# Computed redesign of a helical minibinder against a DUF2203 family protein

The target is a DUF2203 family protein from Bacillaceae, and the sequence shown may be one domain of it. Its binding site is built mostly from helices, with a short strand and loop at one edge. The surface poses a mixed chemical problem: greasy and aromatic side chains lie among many acidic ones. A binder has to cover the first without leaving the second unpaired. All structures and outcomes described here were computed, not measured in a laboratory, and whether any of these designs really binds is unknown.

Target sequence: MFRKYFGLKEANAVLPDVREEMVHLQHLQHEYKTSYHHLQAVKKGRLQEDTTFKEDIFVLESAIDFMEIQALQLLQQLEAAGIYIKSIEKGIVAFPARLDGKSIFLSWKQGEEYISYYYEWSESMEHRRTIGKTDDD

Starting binder, 93 residues: MFEIFAKKAKGIKKEDIKLLIEAFELFMEFFAVRERAKKNGDSDAPKEFKEILKEAKKILKKFDKVDDENNVLLKRQKKRVKELIEMLEKFLK

Folding the sequences together gives this model.
Amino acid sequence: MFRKYFGLKEANAVLPDVREEMVHLQHLQHEYKTSYHHLQAVKKGRLQEDTTFKEDIFVLESAIDFMEIQALQLLQQLEAAGIYIKSIEKGIVAFPARLDGKSIFLSWKQGEEYISYYYEWSESMEHRRTIGKTDDD
Amino acid sequence: MFEIFAKKAKGIKKEDIKLLIEAFELFMEFFAVRERAKKNGDSDAPKEFKEILKEAKKILKKFDKVDDENNVLLKRQKKRVKELIEMLEKFLK
């Protein structure tokens, strides 16, 4: 059971905030990956540092941990609002909703101006369909 | 990936996140003192580091009470607080 069901208008109303939070998560993910690879190289001795080696590792570890904490806070805020991040890298978000007594996801992918697609709970994002333009309504 | 990373953090308690933030703030205070010491010399740094060490030990005691069995981030932060304590104890000798 989902914590919250969205109407289409309601989901589109919060979309600008979700869009900004997705950009933030993507920046954190990029910085995290870069910092993590750098830290691993320093630890393996592939990137030799002089007398500051110990302090460089401590600083790098602290920065990585902070990025993880920030990401955790953002994801928990979205979860508390009932909003599901399906992919940070691809910018995919799902809003639980109901259509004709069925549980569905309102589907948004970064780059789309509005929420224009949905898919049923038993389906995946690849099978999403256009909202509100059904020939058989 | 963040998707896997967020999944590993699933089920972490709100108070555990607060503790992680406390540890981060401790590290930021340490970095700030170190930067001031580089800029203005070391005259007040030992006193400030002694205060940071005292707070680090309080935070470590909080980590000792937390169930971190299945949480990599809590384990890593606990280890890092211990490392800060060791570093400060060596510096202050």

On the target, F58, F66, I69 and L72 offered hydrophobic surface, while E55, D56, E61, D65 and E68 supplied negative charge. The loop residues I88 and E89 bordered the site. In the starting model, the binder's helix 2 placed F24, F27 and F31 along the greasy strip, and its helix 4 brought R76 and R80 to the acids. F2, in the N-terminal loop, lay against the target's Q29 and I88. Each design below is compared with the reference, meaning the best design up to that point.

## The N-terminal loop and the two long helices

F2L + A9S + R76K was predicted to improve binding relative to the starting design. In the N-terminal loop, L2 kept the contact with the target's Q29, left I88, and reached Y32 and A71. On helix 1, S9 settled against L72, which A9 had only grazed. On helix 4, K76 held its salt bridge with D65 but gave up the one R76 had made with E68. A smaller greasy side chain at position 2 may have fitted better between Y32 and A71, but the three edits were made together and none can be credited alone. All three were carried into the new reference.

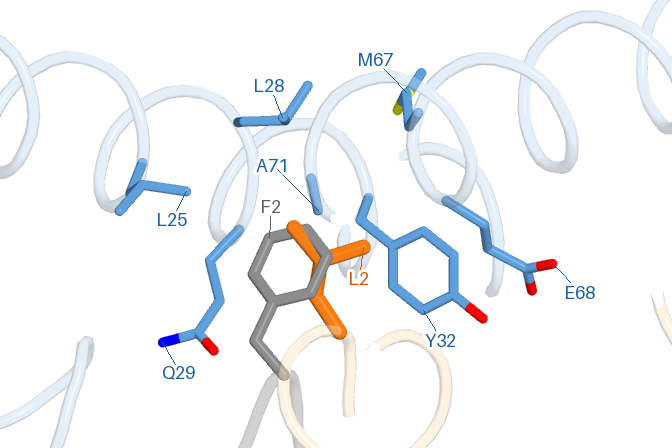
Close-up of F2L, with the old side chain in gray, the new one in orange and target residues including Q29, Y32 and A71 in blue. The close-ups each come from a single predicted structure, whose polar contacts are dashed; some don't hold up in repeat predictions, and the text doesn't count them.

The F30T + R34H variant's predicted grip on the target was looser than the reference's. Both positions are on helix 2, near the target's E55. F30 had rested against E55, whereas T30 made no lasting contact. R34 had formed salt bridges with E55 and D56; H34 kept only a hydrogen bond and close contact with E55. Histidine is a weaker, less dependable carrier of positive charge than arginine, which probably suited this acidic pair poorly. The loss of F30 may have contributed too, and the design does not separate them. The reference was unchanged.

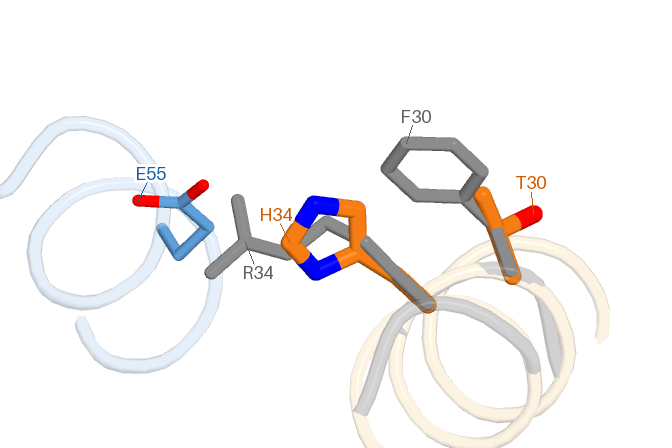
Close-up of R34H and F30T beside the target's E55, with the old binder laid onto the new pose.

I17W + L84W was predicted to weaken binding. On helix 2, W17 still touched the target's L72 and added Q73. On helix 4, W84 stayed against F58, as L84 had. The binder as a whole shifted, however: F5 lost Y32 and E68, and S9 lost L72. The bulk of two tryptophans may have forced that movement, at a cost to the helix 1 contacts. Which of them mattered more cannot be told, and neither was kept.

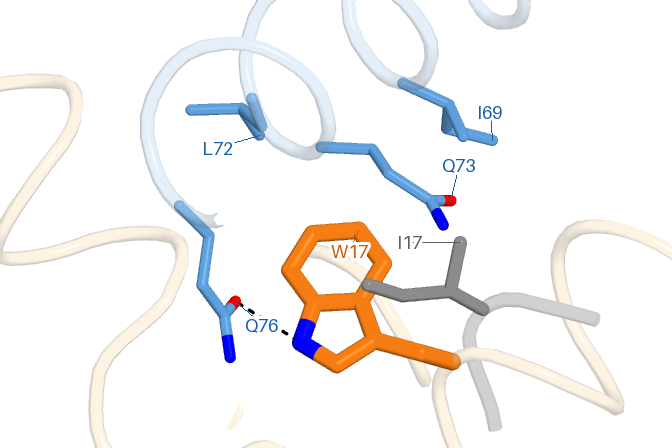
Close-up of I17W, with the target's I69, L72, Q73 and Q76.

## Helix 4 at F58 and the helix 1 contacts

R80M + L84M was predicted to impair binding. R80, in the middle of helix 4, had paired with the target's E61 and D65 and hydrogen-bonded to S62 and the backbone of F58. M80 stayed beside F58, E61 and S62 but made none of those polar contacts. M84 only skimmed F58, where L84 had sat firmly. Uncharged methionine cannot answer the two acids, a likely reason for the loss, although L84M may have added to it. The reference kept R80 and L84.

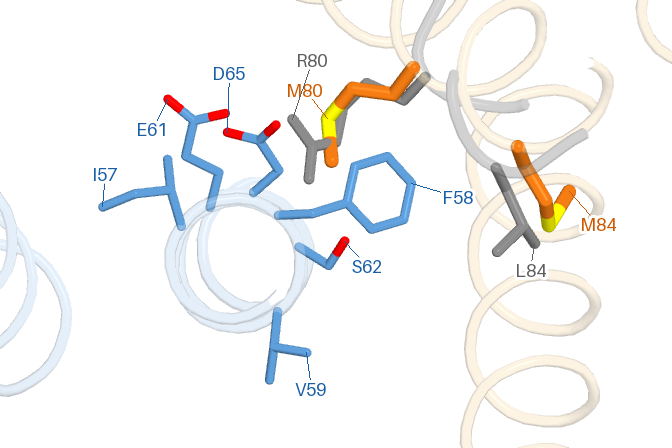
Close-up of R80M and L84M, with target residues including F58, E61, S62 and D65.

The L2W + F5Y variant's grip on the target was predicted to be looser than before. In the N-terminal loop, W2 touched more of the target than L2 had, adding L28, E68 and I88 to Q29, Y32 and A71. On helix 1, Y5 kept E68 but lost Y32. The wider contact at position 2 therefore brought no predicted gain. One possible reason is that tyrosine's added hydroxyl made position 5 less suited to its partly greasy surroundings, but the paired edits leave this open. Neither was carried forward.

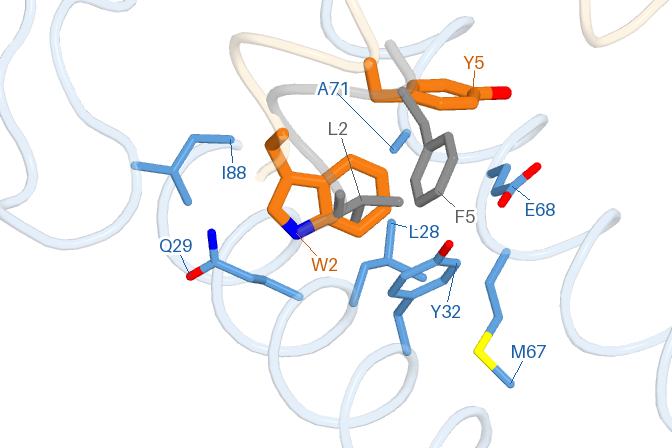
Close-up of L2W and F5Y, with target residues including Q29, Y32, E68 and A71.

M87L was predicted to weaken binding. M87 is near the end of helix 4, where it lay against the target's F58. The model gave no dependable placement for L87, so there are no new contacts to compare. Leucine and methionine are both hydrophobic and similar in size, and nothing in the contacts explains the difference. M87 remained in the reference.

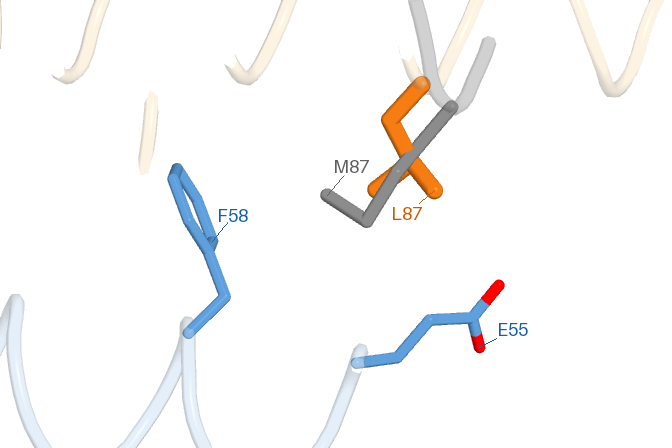
Close-up of M87L, with the target's E55 and F58.

F5M + S9Y was predicted to impair binding severely. Both positions are on helix 1. F5 had rested against the target's Y32 and E68, and S9 against L72. Neither new side chain could be placed reliably, so the contacts do not show how the interface failed. The design replaced an aromatic ring with a flexible chain and a small side chain with a large one. Either change could have been harmful, and the result does not say which. The reference stood.

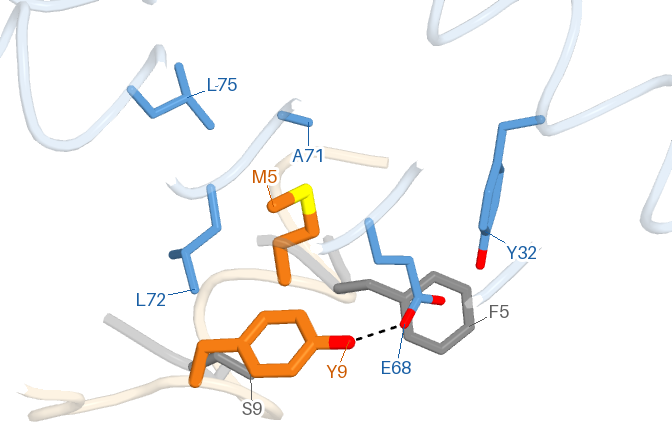
Close-up of F5M and S9Y, with target residues including Y32, E68 and L72.

The R80V variant's predicted grip on the target was much looser than before. This design changed position 80 alone. R80 had formed salt bridges with the target's E61 and D65, along with hydrogen bonds to S62 and the backbone of F58. V80 had no trustworthy placement in the model. Valine is short and uncharged, so it could not have replaced those salt bridges, which is the likeliest reason for the large loss. R80 was retained.

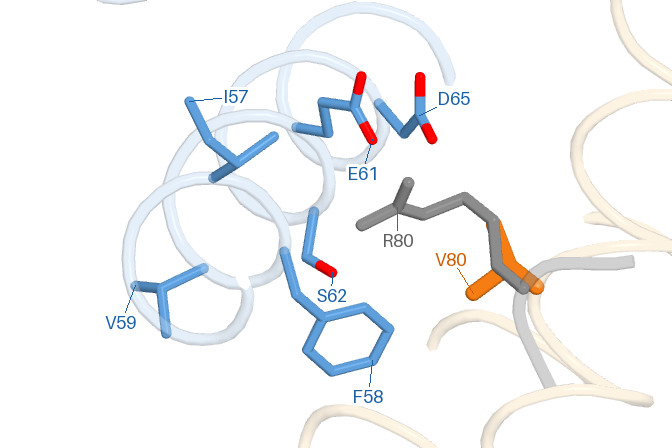
Close-up of R80V, with target residues including F58, E61, S62 and D65.

## The loop at position 12 and the charged face of helix 4

L2F + I12M was predicted to weaken binding. F2 restored the starting side chain at that position and touched L28 and I88 as well as Q29, Y32 and A71. In the loop after helix 1, I12 had lain against the target's L72, with its backbone hydrogen-bonded to Q76; M12 only brushed both residues. The weaker hold at position 12 may have outweighed the extra contact at position 2, though the edits were not tested apart. The reference kept L2 and I12.

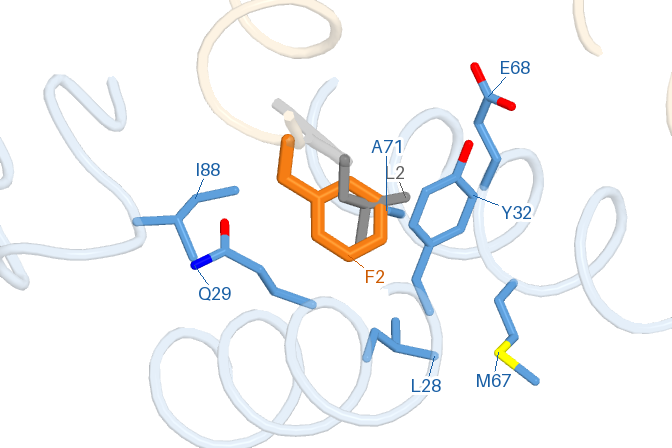
Close-up of L2F, with target residues including Q29, Y32, A71 and I88.

I12L + F91R was predicted to improve binding. L12 touched the target's L72 and Q76 only lightly, so the contacts at position 12 do not account for the gain. Near the end of helix 4, F91 had made no steady contact, while R91 formed a salt bridge with E55. Pairing a positive side chain with that acid is the more visible reason for the predicted gain, but it was not isolated from I12L. Both edits entered the new reference.

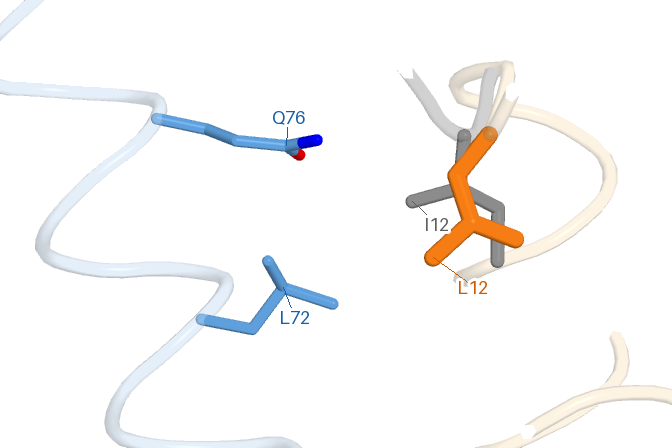
Close-up of I12L, with the target's L72 and Q76.

The R80K variant's grip on the target was predicted to be tighter than before. In the reference of that stage, R80 bridged the target's E61 and D65 and rested against F58. K80 kept the salt bridge with E61, gave up the one with D65, and hydrogen-bonded to S62 and the backbone of F58. Lysine preserved the positive charge that this acidic patch appears to need. Why it should surpass arginine is less clear from the contacts. K80 was carried forward.

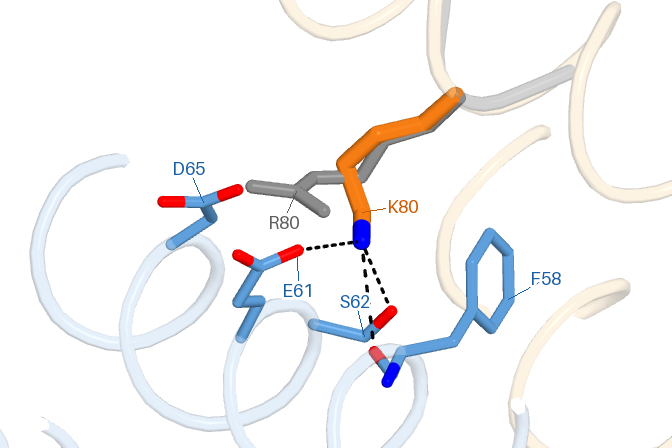
Close-up of R80K, with the target's F58, E61, S62 and D65.

## The N-terminal loop beside the target's strand and loop

E3D was predicted to improve binding. E3 had merely skimmed the target's K86. D3 lay against S87 and I88, and its side chain hydrogen-bonded to the backbone of I88 and E89. Its neighbor I4 also gained contacts, with Y32 and K33, and a hydrogen bond from its own backbone to Q29. The shorter acid probably fitted this edge better, even though its negative charge sat close to that of E89. As the only edit in the design, E3D can be credited with the predicted gain, and it was carried forward.

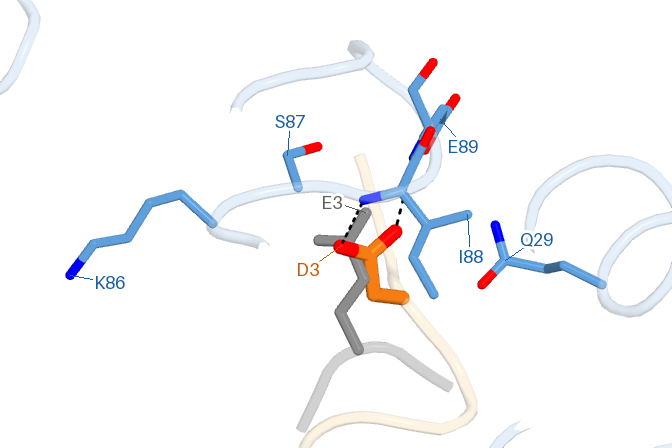
Close-up of E3D, with target residues including S87, I88 and E89.

K80R, which returned position 80 to arginine, was predicted to impair binding. R80 recovered the salt bridge with the target's D65, and kept the one with E61 and the hydrogen bonds to S62 and the F58 backbone. Elsewhere, K76 lost its contact and salt bridge with E61, and the I4 backbone lost its hydrogen bond to Q29. Those losses may have outweighed the recovered salt bridge, though the contacts do not show why the larger arginine should have caused them. The reference kept K80.

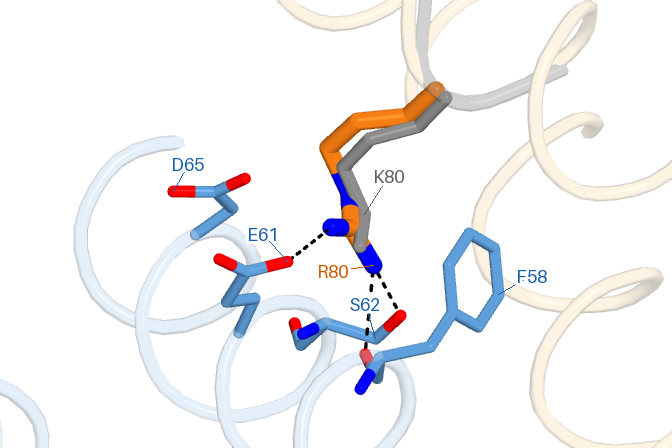
Close-up of K80R, with the target's F58, E61, S62 and D65.

The F5A + F30L + L73I variant's predicted grip on the target was much looser than before. F5 had touched the target's L28, Q29, Y32, E68 and A71; on helix 1, A5 retained only E68. On helix 2, L30 moved from E55 to F58. On helix 4, I73 left E68 and just grazed I69 and L72. The binder also shifted, and D3 lost S87 and its hydrogen bonds to the I88 and E89 backbone. Alanine's small size probably left much of the position 5 contact unfilled, but the blame cannot be divided among three edits. None was kept.

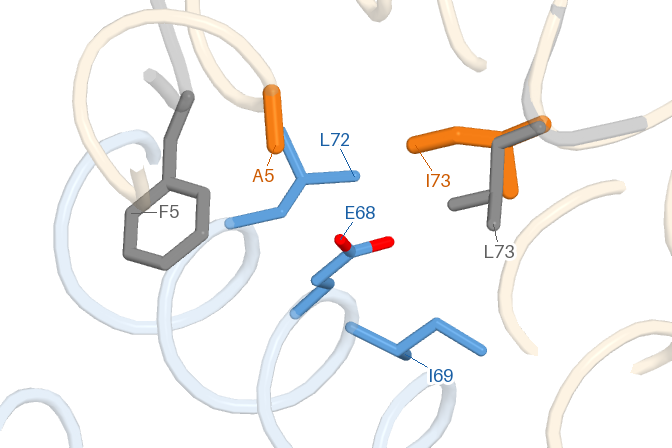
Close-up of F5A and L73I beside the target's E68, I69 and L72, with the old binder laid onto the new pose.

I4H was predicted to weaken binding. In the N-terminal loop, I4 had rested against the target's Q29, Y32 and K33, with its backbone hydrogen-bonded to Q29. H4 made no lasting contact at all, and K76, far along the chain, lost E61. The more polar histidine was probably a poor substitute for a greasy side chain here. I4 stayed in the reference.

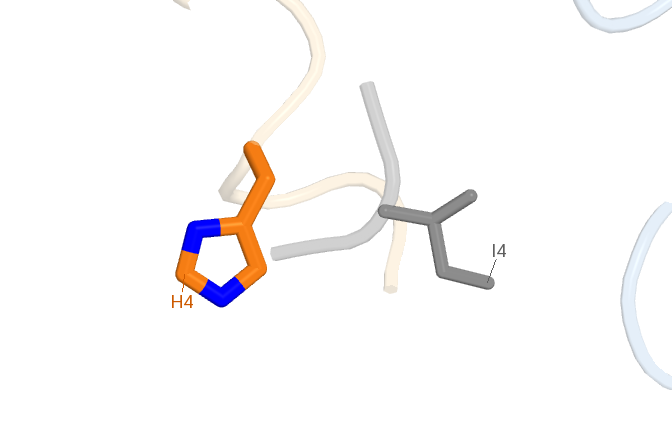
Close-up of I4H, with the old binder laid onto the new pose and no target residue near enough to be drawn.

## The first residue, the D65 contact and the outer edges

M1Y + Q77K was predicted to impair binding severely. At the chain's start, M1 had made no steady contact, and Y1 only skimmed the target's K33 and E89. On helix 4, Q77 had hydrogen-bonded to D65, and K77 replaced that bond with a salt bridge. Yet D3 lost I88 and its hydrogen bond to the E89 backbone, and the I4 backbone lost Q29. A bulky first residue may have disturbed the neighboring loop, but the paired edits do not prove it. The reference was unchanged.

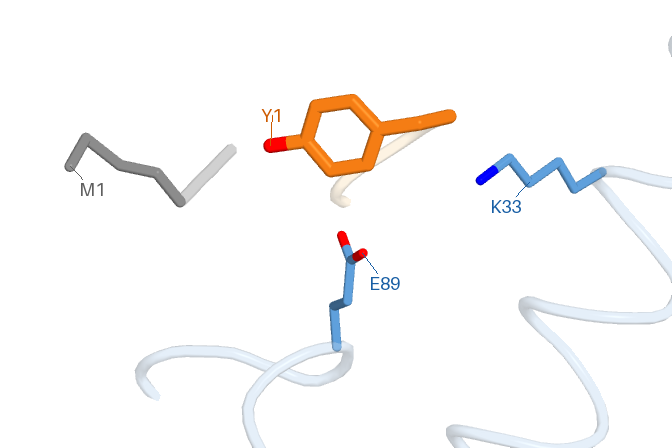
Close-up of M1Y beside the target's K33 and E89, with the old binder laid onto the new pose.

The M1S + Q77L variant's grip on the target was predicted to be looser than before. S1 did no more than brush E89. L77 still lay against D65 but lost the hydrogen bond that Q77 had made, and K76 lost its salt bridge with E61. Leucine cannot satisfy an acid as a polar side chain can, a probable reason for the loss, with some doubt because M1S came with it. M1 and Q77 were retained.

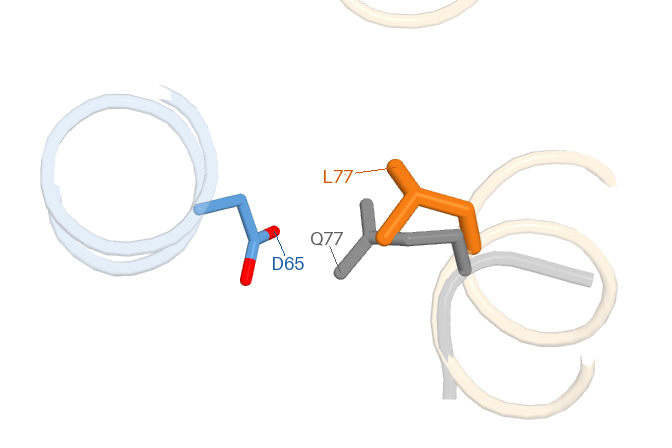
Close-up of Q77L, with the target's D65.

A6I was predicted to have little or no effect on binding. On helix 1, A6 had made no steady contact, whereas I6 reached the target's I85, S87 and I88. D3 also gained hydrogen bonds to Q29 and S87, and F5 gained I88. The contacts do not explain why these additions left the prediction level. A6 stayed in the reference.

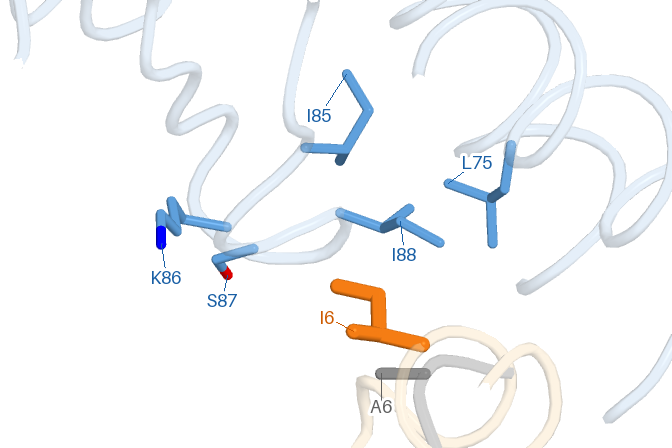
Close-up of A6I, with target residues including I85, S87 and I88.

E86K was predicted to make little or no difference to binding. On helix 4, E86 had only grazed the target's K54, and K86 made no steady contact. K90 gained a hydrogen bond to T51, and E83 was no longer close to the like-charged E61. With so slight a contact at position 86 to begin with, reversing its charge probably had little to alter. E86 was kept.

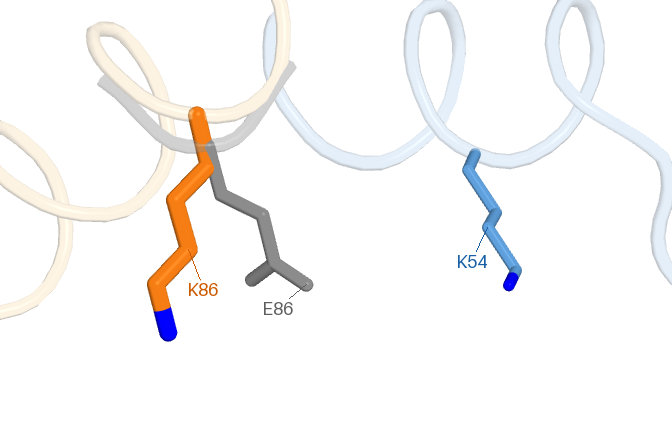
Close-up of E86K, with the target's K54.

The best design overall was therefore the one reached with E3D. It carried F2L, E3D, A9S, I12L, R76K, R80K and F91R, and was predicted to bind far better than the starting design.

Final binder: MLDIFAKKSKGLKKEDIKLLIEAFELFMEFFAVRERAKKNGDSDAPKEFKEILKEAKKILKKFDKVDDENNVLLKKQKKKVKELIEMLEKRLK

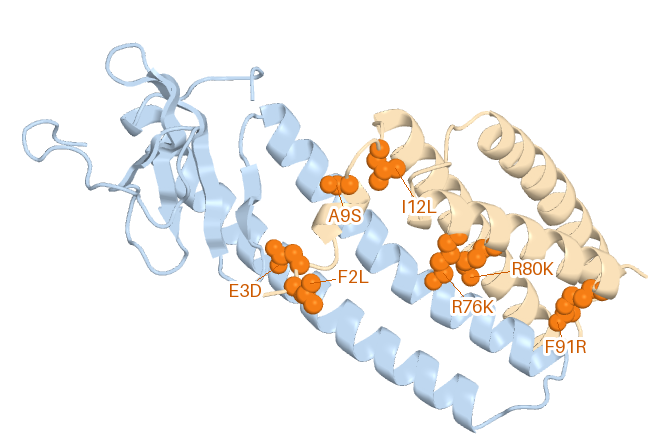
The whole final complex, with the target in pale blue, the binder in pale orange and the side chains that differ from the start as orange spheres.

## What this target wants from a binder

The predictions favor a binder that covers the greasy helical strip and meets the surrounding acids with positive or hydrogen-bonding side chains. Position 80 gave the clearest lesson. Lysine did best and arginine somewhat less well, while valine alone was far worse and methionine also lost ground in a paired design. The predictions therefore count against an uncharged side chain facing E61 and D65.

Other positive charges appear useful around the same acids. R34 served E55 and D56 better than histidine did, although F30T accompanied that test. K76 reached E61 and D65, and R91 reached E55, but both arrived alongside other edits. At position 77, glutamine's hydrogen bond to D65 was preferred to lysine or leucine, with the doubt that residue 1 changed each time.

In the N-terminal loop, the predictions favor aspartate at position 3, where its side chain can bond to the backbone of I88 and E89, and a greasy isoleucine at position 4. Both rest on single edits. Leucine at position 2 and phenylalanine at position 5 were favored too, but no design tested either alone. Broad contact was not enough by itself: tryptophan or phenylalanine at position 2 touched more of the target without a predicted gain.

Along helices 2 and 4, the predictions favor keeping the hydrophobic side chains already facing the strip around F58 and L72. Tryptophans at 17 and 84 together shifted the binder, and even leucine in place of M87 was unfavorable. The changes tried at positions 6 and 86 mattered little, so the predictions favor spending effort on the acidic patch and the N-terminal loop instead.